Engineer: The target is a PadR family transcriptional regulator from Ignisphaera, and the sequence may be only one domain of it. PadR proteins are bacterial and archaeal regulators that bind DNA. The binder is a nanobody of 125 residues.
Target sequence: MTRSTKHLDETRSIIDIEFLLVNVRGFFRDLVLYTIAKLGKAYGYAIRRFISQNMRIYVPSSGILYPTLHELEKEGLLKSSTEGKRRVYMLTEKGCEYLSIRIESIEKMIRKISRTIELMEYVGFKELFETLKKLWELEVEPPKPVLDAIKVKIMEINAILSELLRSPPTSTNISNPATSTP
Starting nanobody: QVQLVESGGGLVQTGGSLRLSCAASGRTFDDYSMGWFRQAPGKEREFVSSINRDGDQTFYANSVKGRFTISRDNAKNTVYLQMNSLKAEDTAVYYCAADELNAPLLFRESLIDYWGQGTQVTVSS

Co-folded model of the target and the binder:
């Protein structure tokens, strides 16, 4: 057997999770520019609030947002000024030109991300992660029989989702000829 | 859904003035940047002016700067275009437009969410 089964397990799972996070972060700059276009001019809290309310994405202000704003200003896509006690950001002409040819693709990605998060909440991933977090905080490691039971359930979930790859859905959610409309 | 209805078009002599109005139906008027485009016979539709949601930022095409003034009254769900010192080349159908962005510099034809039906402005010598 040619599969490298033993050195794949934990590393593959970590890579998949970080790949998802990097993919979201790789889009984040465009999302910030789009948000400022929607708000007109904005300080950091308003940007975070808009994103969390409209996309259900958590945005830590100090670790992600402010470095992104700094980069975008340095690149000339944003400019800032002081209004009262706050630094306010707005698009420059260069930022508007950059964004103008990307609005449609940004909105499509926003819808895709928002829908994915909504589906994850619907199927119960939020509750699952909260349970895992509690186990981690209590330093509880599941014994092997529990891990084996979880593995079976994960395989069943994957089988369900993999069927979608074989029969990709249309606008009706399922690519079933009996439920498709013209 | 937003419906936009322009009024105030007509015939005017060179050097004259005209004020266009665009009434919006719907309770979401305050959520839109507003603006005007125009289309002369045989030409592409072109940007004229835009104004942000609160009315404190405006942008004008170079051909109309100093002659046209855009304003809005959010209490009346109406945007206005005051056109002064009119020229023959201002002859066009003028369209009211709305988008969901709040940046007048980003008020582009490809990004407009709602269009009015248009009102004819004719400037004669």
């Amino acid at each position: 057997m040619t599969r490298s089964t033993k050195h794949l397990d934990e590393t593959r799972s970590i890579i998949d999770i970080e790949f998802l996070l990097v993919n979201v972060r790789g889009f984040f700059r465009d999302l910030v520019l789009y948000t400022i276009a929607k708000l007109g001019k904005a300080y950091g809290y308003a940007i975070r609030r808009f994103i969390s309310q409209n996309m259900r994405i958590y945005v830590p202000s100090s670790g992600i947002l402010y470095p992104t704003l700094h980069e975008l200003e340095k690149e000339g896509l944003l400019k800032s000024s002081t209004e009262g006690k706050r630094r306010v950001y707005m698009l420059t002409e260069k930022g508007c030109e950059y964004l103008s040819i990307r609005i449609e693709s940004i909105e499509k990605m926003i819808r895709k991300i928002s829908r994915t998060i909504e589906l994850m909440e619907y199927v119960g991933f939020k509750e699952l992660f909260e349970t895992l977090k509690k186990l981690w905080e209590l330093e509880v490691e599941p014994p092997k029989p529990v891990l084996d039971a979880i593995k079976v359930k994960i395989m069943e979930i994957n089988a369900i989702l993999s069927e979608l790859l074989r029969s990709p859905p249309t606008s009706t959610n399922i690519s079933n000829p009996a439920t498709s409309t013209p | 859904q937003v419906q936009l209805v322009e009024s105030g078009g007509g015939l005017v002599q060179t050097g004259g003035s005209l004020r266009l109005s665009c009434a919006a139906s719907g309770r979401t008027f305050d959520d839109y940047s507003m603006g005007w485009f125009r289309q002369a016979p045989g030409k592409e539709r072109e940007f004229v002016s835009s104004i942000n949601r609160d009315g404190d930022q405006t942008f004008y095409a170079n051909s109309v700067k100093g002659r046209f003034t855009i304003s809005r009254d959010n209490a009346k769900n109406t945007v206005y275009l005051q056109m002064n010192s009119l020229k023959a080349e201002d002859t066009a159908v003028y369209y009211c437009a709305a988008d969901e962005l709040n940046a007048p510099l980003l008020f582009r034809e490809s990004l407009i969410d709602y269009w009015g039906q248009g009102t004819q402005v004719t400037v004669s010598s």
Residues are numbered sequentially along each chain. Where does the nanobody sit?

Analyst: On two stretches of the target. One is a helix end running into a loop: Ala37, Lys38, Leu39 and Gly40. The other is a helix carrying Cys96, Glu97, Leu99, Ser100 and Ile103. Most of the binder's contacts come from CDR3. Its Glu100 forms a salt bridge with the target's Lys38, Asn102 hydrogen-bonds to Ala37 and Leu39, and Arg108 pairs with Glu97. Leucines at 101, 105, 106 and 111 supply greasy packing. From CDR2, Arg53 reaches the backbone of Lys38.

Engineer: How far can these effects be trusted?

Analyst: Poses and outcomes alike are computed, not measured: plausible guesses from a model that predicts structures. Whether any of these designs really binds is unknown.

Engineer: Start with L111Y, late in CDR3. What does it do?

Analyst: This mutant is predicted to bind far worse, so the starting design remains the running best. Leu111 packs against the target's Ile103. With Tyr111 the model no longer settles on a clear placement, so no new contact can be read. Perhaps the bulkier, more polar ring doesn't suit a spot that holds a compact greasy side chain.

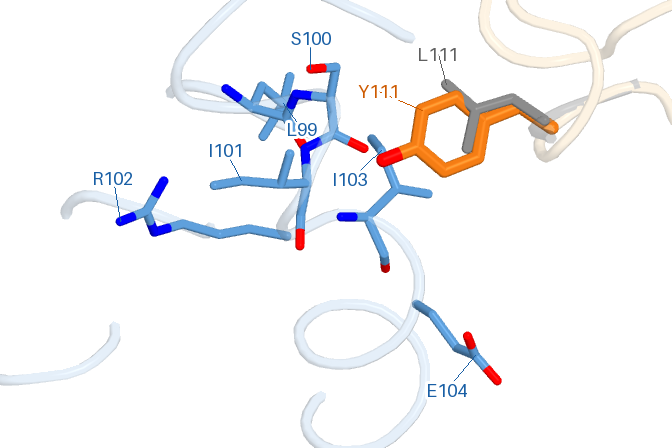
L111Y modelled onto the earlier design's pose, with the old side chain gray, the new one orange and the target's residues, including Leu99, Ser100 and Ile103, blue. Dashes in these pictures mark polar contacts in a single prediction; the text follows the consensus of the predictions, so the two can differ.

Engineer: Next, three mutations together: R53G in CDR2, with L101W and N102Q in CDR3.

Analyst: A large predicted loss, and the running best is unchanged. Arg53 gives up a side-chain hydrogen bond to the backbone of the target's Lys38, since glycine has no side chain to make it. Leu101 had packed on Lys38 and Ile103, while Asn102 had bonded to Ala37 and Leu39 and rested on Gly40. The triple mutant has no dependable pose, so the blame can't be divided among the three.

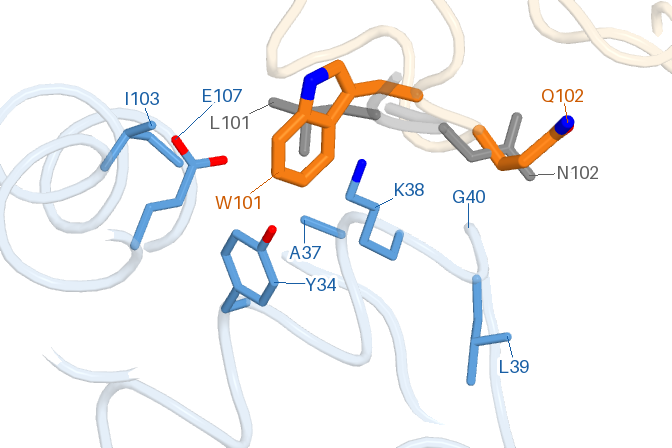
L101W and N102Q near the target's Tyr34, Ala37, Lys38, Leu39, Gly40 and Ile103.

Engineer: What about R53W, D99S and L111Q in one mutant?

Analyst: It is predicted to bind far worse, and it is set aside. Arg53 and Leu111 both touch the target beforehand, through the Lys38 backbone and Ile103 respectively; Asp99, early in CDR3, has no steady contact. The new placement is too uncertain to read. One possible reason is that tryptophan can't replace arginine's charged, hydrogen-bonding end, but the mutant doesn't isolate that.

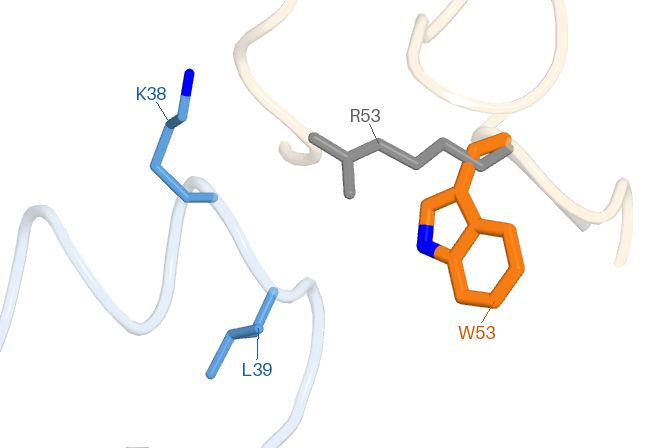
R53W modelled onto the earlier design's pose, beside the target's Lys38 and Leu39.

Engineer: L106I is a gentler mutation, one greasy residue for another in CDR3.

Analyst: Even so, the predicted loss is large, and the running best holds. Leu106 packs on the target's Cys96, Leu99 and Ser100, and the model can't place the isoleucine version with any certainty. Since both side chains are greasy and equal in size, the likely issue is shape: isoleucine branches closer to the backbone.

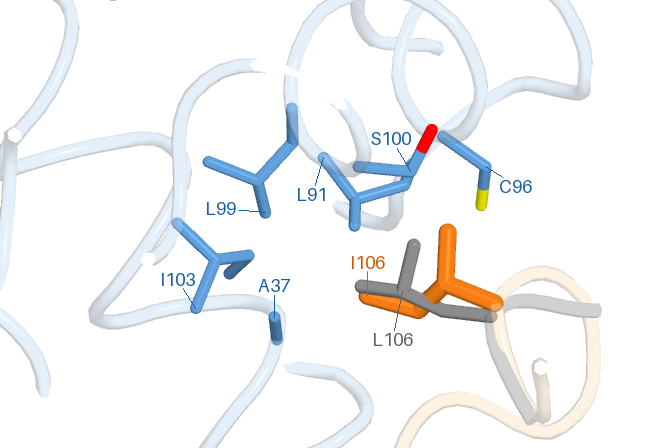
L106I near the target's Cys96, Leu99, Ser100 and Ile103.

Engineer: Now Q57R in CDR2, together with N102Y and L106G in CDR3.

Analyst: Much worse again by prediction, so nothing carries over. Gln57 only grazes the target's Met90, but Asn102 and Leu106 both hold substantial contacts. No trustworthy pose emerges. Glycine removes all the packing Leu106 offered, and tyrosine lacks asparagine's amide, so either could plausibly hurt; the combination doesn't say which does.

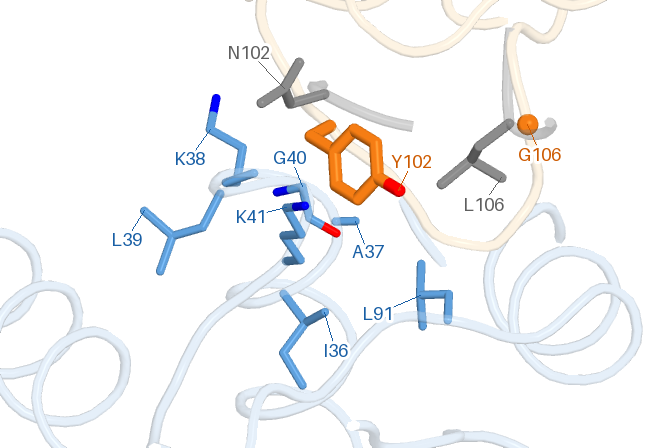
N102Y and L106G modelled onto the earlier design's pose, with the target's Ala37, Leu39, Gly40 and Leu91 among the residues drawn.

Engineer: L105Y with S110R, both in CDR3?

Analyst: The pair is predicted to bind far worse, and the starting design is kept. Leu105 packs on the target's Cys96, whereas Ser110 has no steady contact. Afterwards the binder's position is unclear. A large ring in place of leucine may be hard to fit in this version of the loop, though the mutant doesn't separate the two mutations.

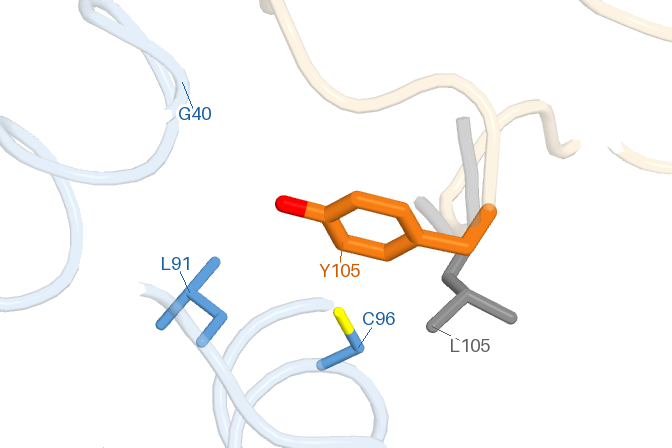
L105Y modelled onto the earlier design's pose, beside the target's Gly40, Leu91 and Cys96.

Engineer: And L105I alone?

Analyst: Another large predicted loss, this time from a single mutation, so the running best stays put. Leu105's packing on Cys96 can't be confirmed for Ile105, because the predicted pose is unreliable. As greasiness and size are preserved, side-chain shape is the likelier cause.

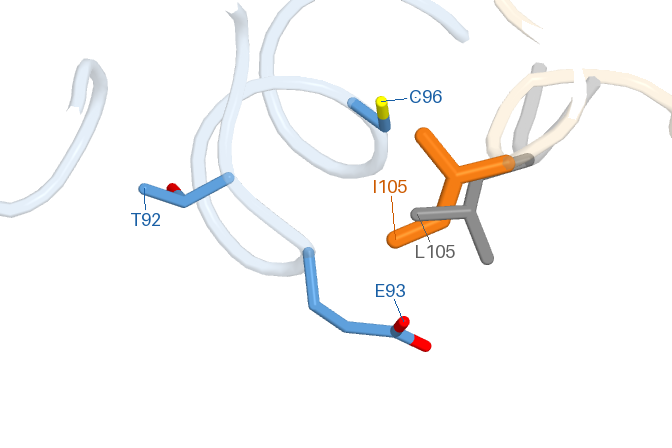
L105I near the target's Thr92, Glu93 and Cys96.

Engineer: D99S by itself, then, at the start of CDR3.

Analyst: It is predicted to bind worse, a plain loss rather than a large one, and it isn't kept. Asp99 makes no steady contact with the target, and the mutant's pose is uncertain. The contacts therefore don't explain the result; an effect on the loop itself is possible.

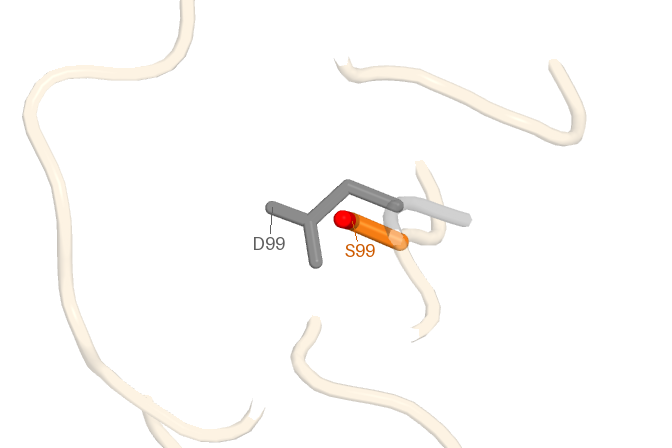
D99S, with no target residue close enough to be drawn.

Engineer: Two CDR3 mutations now: A103S and S110R.

Analyst: This mutant is predicted to bind better and becomes the running best. Ser103 lightly touches the target's Ala37, as Ala103 did, and now Cys96 too. The clearer change is at 110, where serine had no steady contact and the arginine side chain hydrogen-bonds to the backbone of Ser100. That long, polar reach probably helps, but the two mutations aren't tested apart.

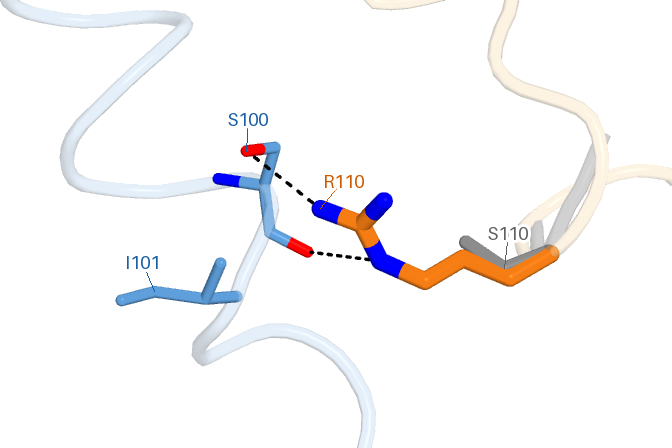
S110R beside the target's Ser100 and Ile101.

Engineer: On that background, L101F?

Analyst: A further predicted gain, so L101F is carried forward. In the running best, Leu101 packs on the target's Lys38. Phe101 covers Tyr34, Ala37, Lys38 and Ile103, and the binder's Ser103 picks up a side-chain hydrogen bond to the Ala37 backbone. The larger aromatic surface is a reasonable explanation, as this is the only mutation made.

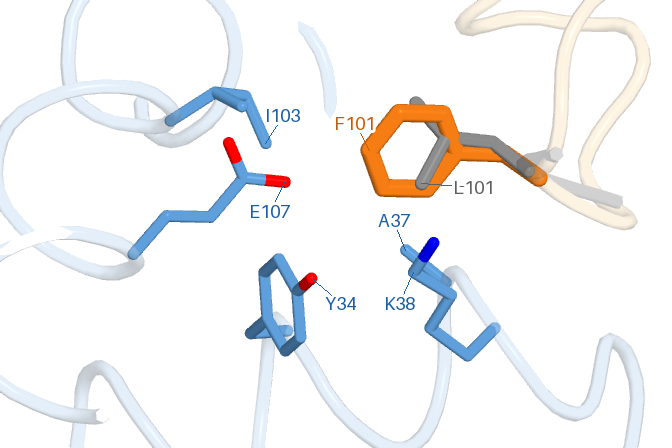
L101F among the target's Tyr34, Ala37, Lys38 and Ile103.

Engineer: Next come D56A in CDR2, and N102F and L106I in CDR3.

Analyst: Far worse, according to the prediction, and the running best survives. Asp56 merely brushes the target's Lys41. Asn102 does more, bonding to Ala37 and Leu39 and packing on Leu39 and Gly40, while Leu106 rests on Cys96 and Ser100. The mutant's placement is too doubtful to compare. Phenylalanine can't make asparagine's side-chain hydrogen bond, which may contribute, but L106I already fails alone in the starting design.

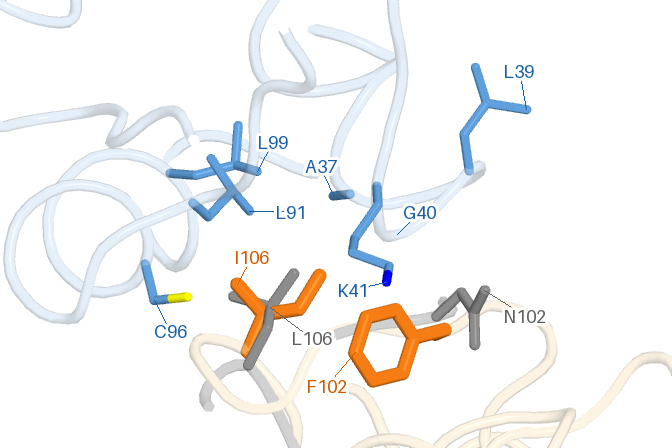
N102F and L106I modelled onto the earlier design's pose, with the target's Ala37, Leu39, Gly40, Cys96 and Leu99 among the residues drawn.

Engineer: S103D in CDR3, as a single mutation?

Analyst: The predicted loss is large, and Ser103 stays. Its side chain hydrogen-bonds to the backbone of the target's Ala37; for Asp103 the model gives no firm arrangement. Introducing a negative charge beside Ala37 and Cys96 is probably unfavorable.

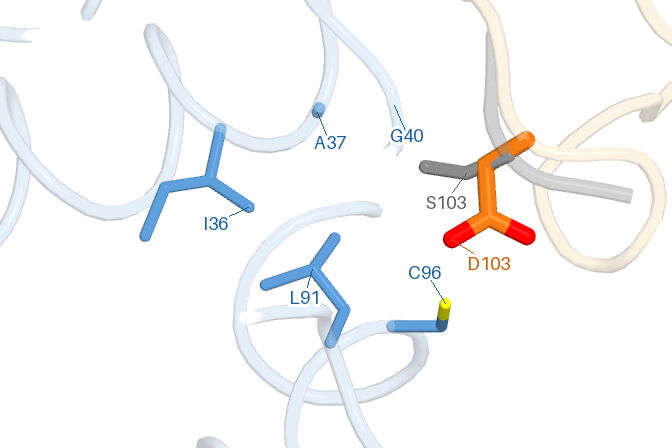
S103D near the target's Ile36, Ala37, Gly40, Leu91 and Cys96.

Engineer: I112Y, near the end of CDR3?

Analyst: It too is predicted to bind far worse, leaving the running best in place. Ile112 has no steady contact with the target, and the mutant's pose can't be relied on. Nothing in the contacts accounts for the drop, though the larger ring may disturb the loop.

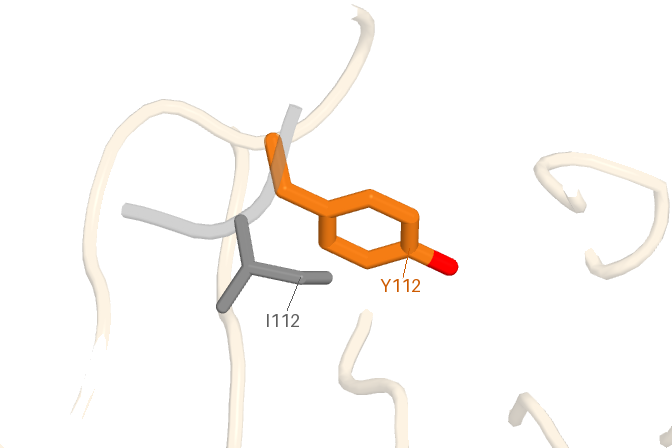
I112Y, with no target residue close enough to be drawn.

Engineer: Then E100D, F101W and N102Q, three neighbors in CDR3.

Analyst: Predicted binding falls sharply, and the mutant is dropped, although this time its contacts can be read. Asp100 keeps the salt bridge with the target's Lys38, and Trp101 packs on the same four residues as Phe101. Gln102 keeps the backbone pairing with Ala37 but loses its side-chain bond to Leu39. Arg53's bond to Lys38 and Ser103's to Ala37 vanish as well, while the binder's Asp56 gains a salt bridge with Lys41. The lost hydrogen bonds may outweigh that gain; which mutation causes them is unresolved.

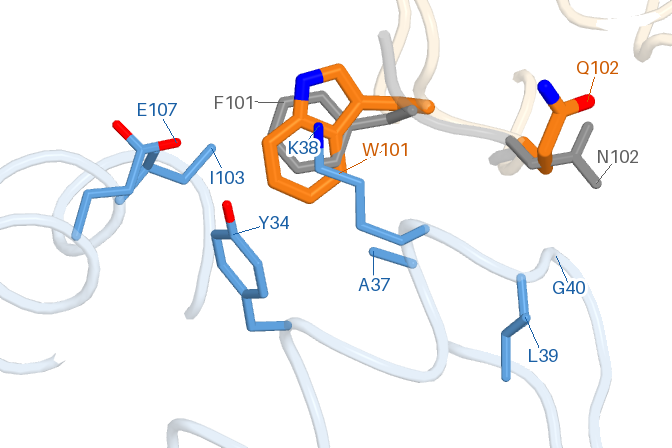
F101W and N102Q near the target's Tyr34, Ala37, Lys38, Leu39, Gly40 and Ile103.

Engineer: R53Q from CDR2, with S103T and L106R from CDR3?

Analyst: Once more the mutant is predicted to bind far worse, and the running best is retained. All three positions touch the target beforehand: Arg53 at the Lys38 backbone, Ser103 at the Ala37 backbone, Leu106 on Cys96 and Ser100. None of those contacts can be confirmed afterwards. Putting a charged arginine where leucine packs is a likely problem, but not a proven one in a triple mutant.

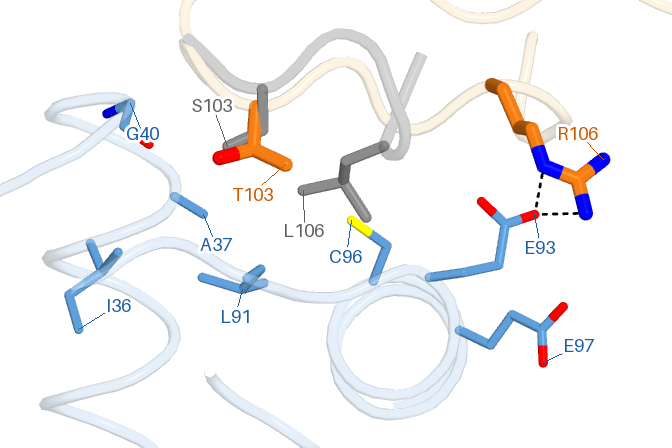
S103T and L106R near the target's Ala37, Gly40, Glu93, Cys96 and Glu97.

Engineer: F101E, L105V and R110K, all in CDR3?

Analyst: A large predicted loss, so all three are discarded. Phe101 packs on Tyr34, Ala37, Lys38 and Ile103 of the target, Leu105 on Cys96, and Arg110 bonds to the Ser100 backbone. The mutant has no clear pose. Glutamate trades a broad greasy ring for a charge, which probably costs packing, yet the other two mutations could matter too.

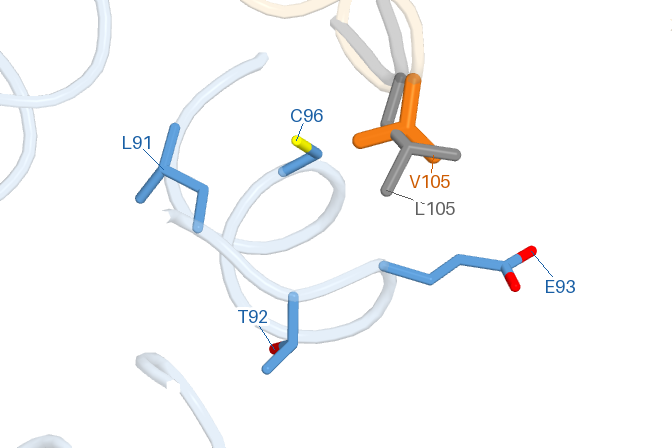
L105V modelled onto the earlier design's pose, beside the target's Leu91, Thr92, Glu93 and Cys96.

Engineer: D99S, L105Y and I112Y together?

Analyst: Together they are predicted to bind better, and this mutant is the new running best. Leu105 had packed only on the target's Cys96; Tyr105 packs on Thr92, Glu93 and Cys96 and hydrogen-bonds to Lys79. Ser99 and Tyr112 still make no steady contact. Elsewhere in the binder, Phe59 and Phe107 now pack on Glu93, and Phe101 adds Leu99. In exchange, Ser103 loses its bond to Ala37, and Leu106 its packing on Cys96 and Ser100. Tyrosine's size and polar end plausibly suit this edge, but the gain belongs to the combination.

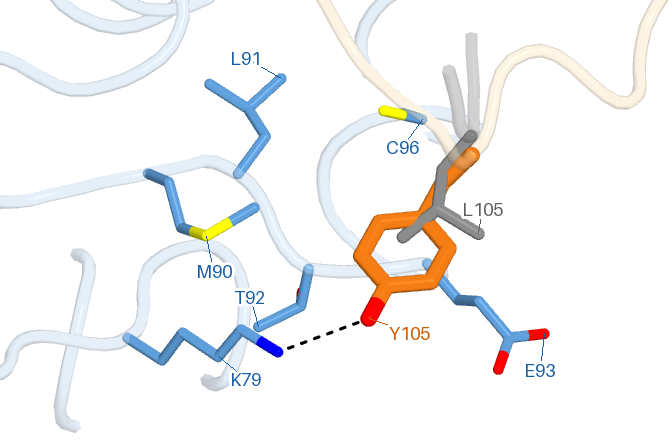
L105Y among the target's Lys79, Met90, Leu91, Thr92, Glu93 and Cys96.

Engineer: And F59Y, in CDR2?

Analyst: No real change is predicted, so Phe59 stays. It packs on the target's Glu93; Tyr59 does the same and adds a hydrogen bond to it. That extra bond apparently brings little net benefit.

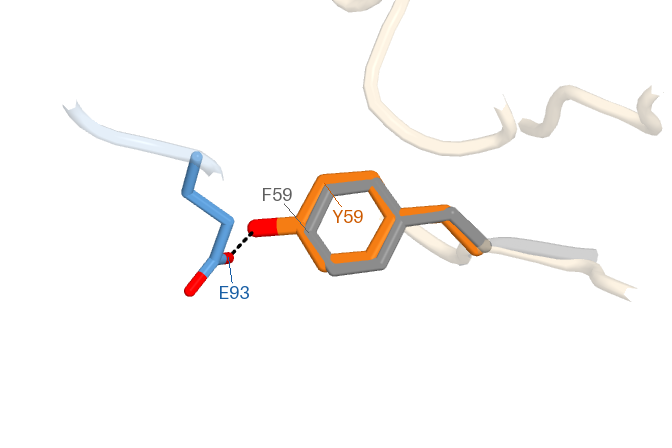
F59Y beside the target's Glu93.

Engineer: Which design finishes as the best?

Analyst: The one carrying D99S, L101F, A103S, L105Y, S110R and I112Y. It is predicted to bind far better than the starting nanobody, with a confident pose.
Final nanobody: QVQLVESGGGLVQTGGSLRLSCAASGRTFDDYSMGWFRQAPGKEREFVSSINRDGDQTFYANSVKGRFTISRDNAKNTVYLQMNSLKAEDTAVYYCAASEFNSPYLFRERLYDYWGQGTQVTVSS

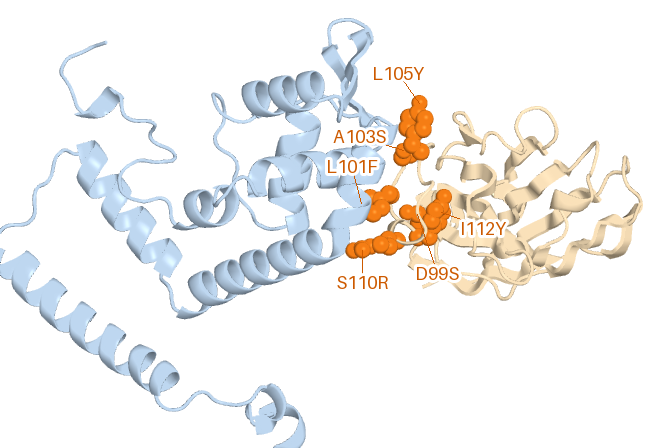
The whole final complex, with the target pale blue, the binder pale orange and the side chains that differ from the start shown as orange spheres.

Engineer: So what does this target want from a binder?

Analyst: The predictions favor a broad aromatic at binder position 101, against the target's Tyr34, Ala37, Lys38, Leu99 and Ile103. Phenylalanine is the supported choice; tryptophan appears only in losing combinations. Beside it, they favor keeping Glu100 for Lys38 and Asn102 for Ala37 and Leu39. Gln, Tyr and Phe at 102 all come with losses, though always alongside other mutations.

At 105, tyrosine can reach Lys79, Thr92 and Glu93, but it depends on context: it fails with S110R in the starting loop and succeeds later with D99S and I112Y. Those two each do worse alone, in earlier backgrounds, so they are best treated as part of that set.

Arginine suits 110, where the final pose has it bonding to the Ser100 backbone and pairing with Glu104, while Arg108 pairs with Glu97. Arg53 is worth keeping for the Lys38 backbone, with the caution that its replacements are never tested alone.

As for what to avoid, the clearest single-mutation warnings are aspartate at 103, tyrosine at 111, and isoleucine at 105 or 106, each in the background where it is tried. The general lesson is to match greasy patches with the right shape, meet charges with opposite charges, and change loop residues cautiously even when they don't touch the target.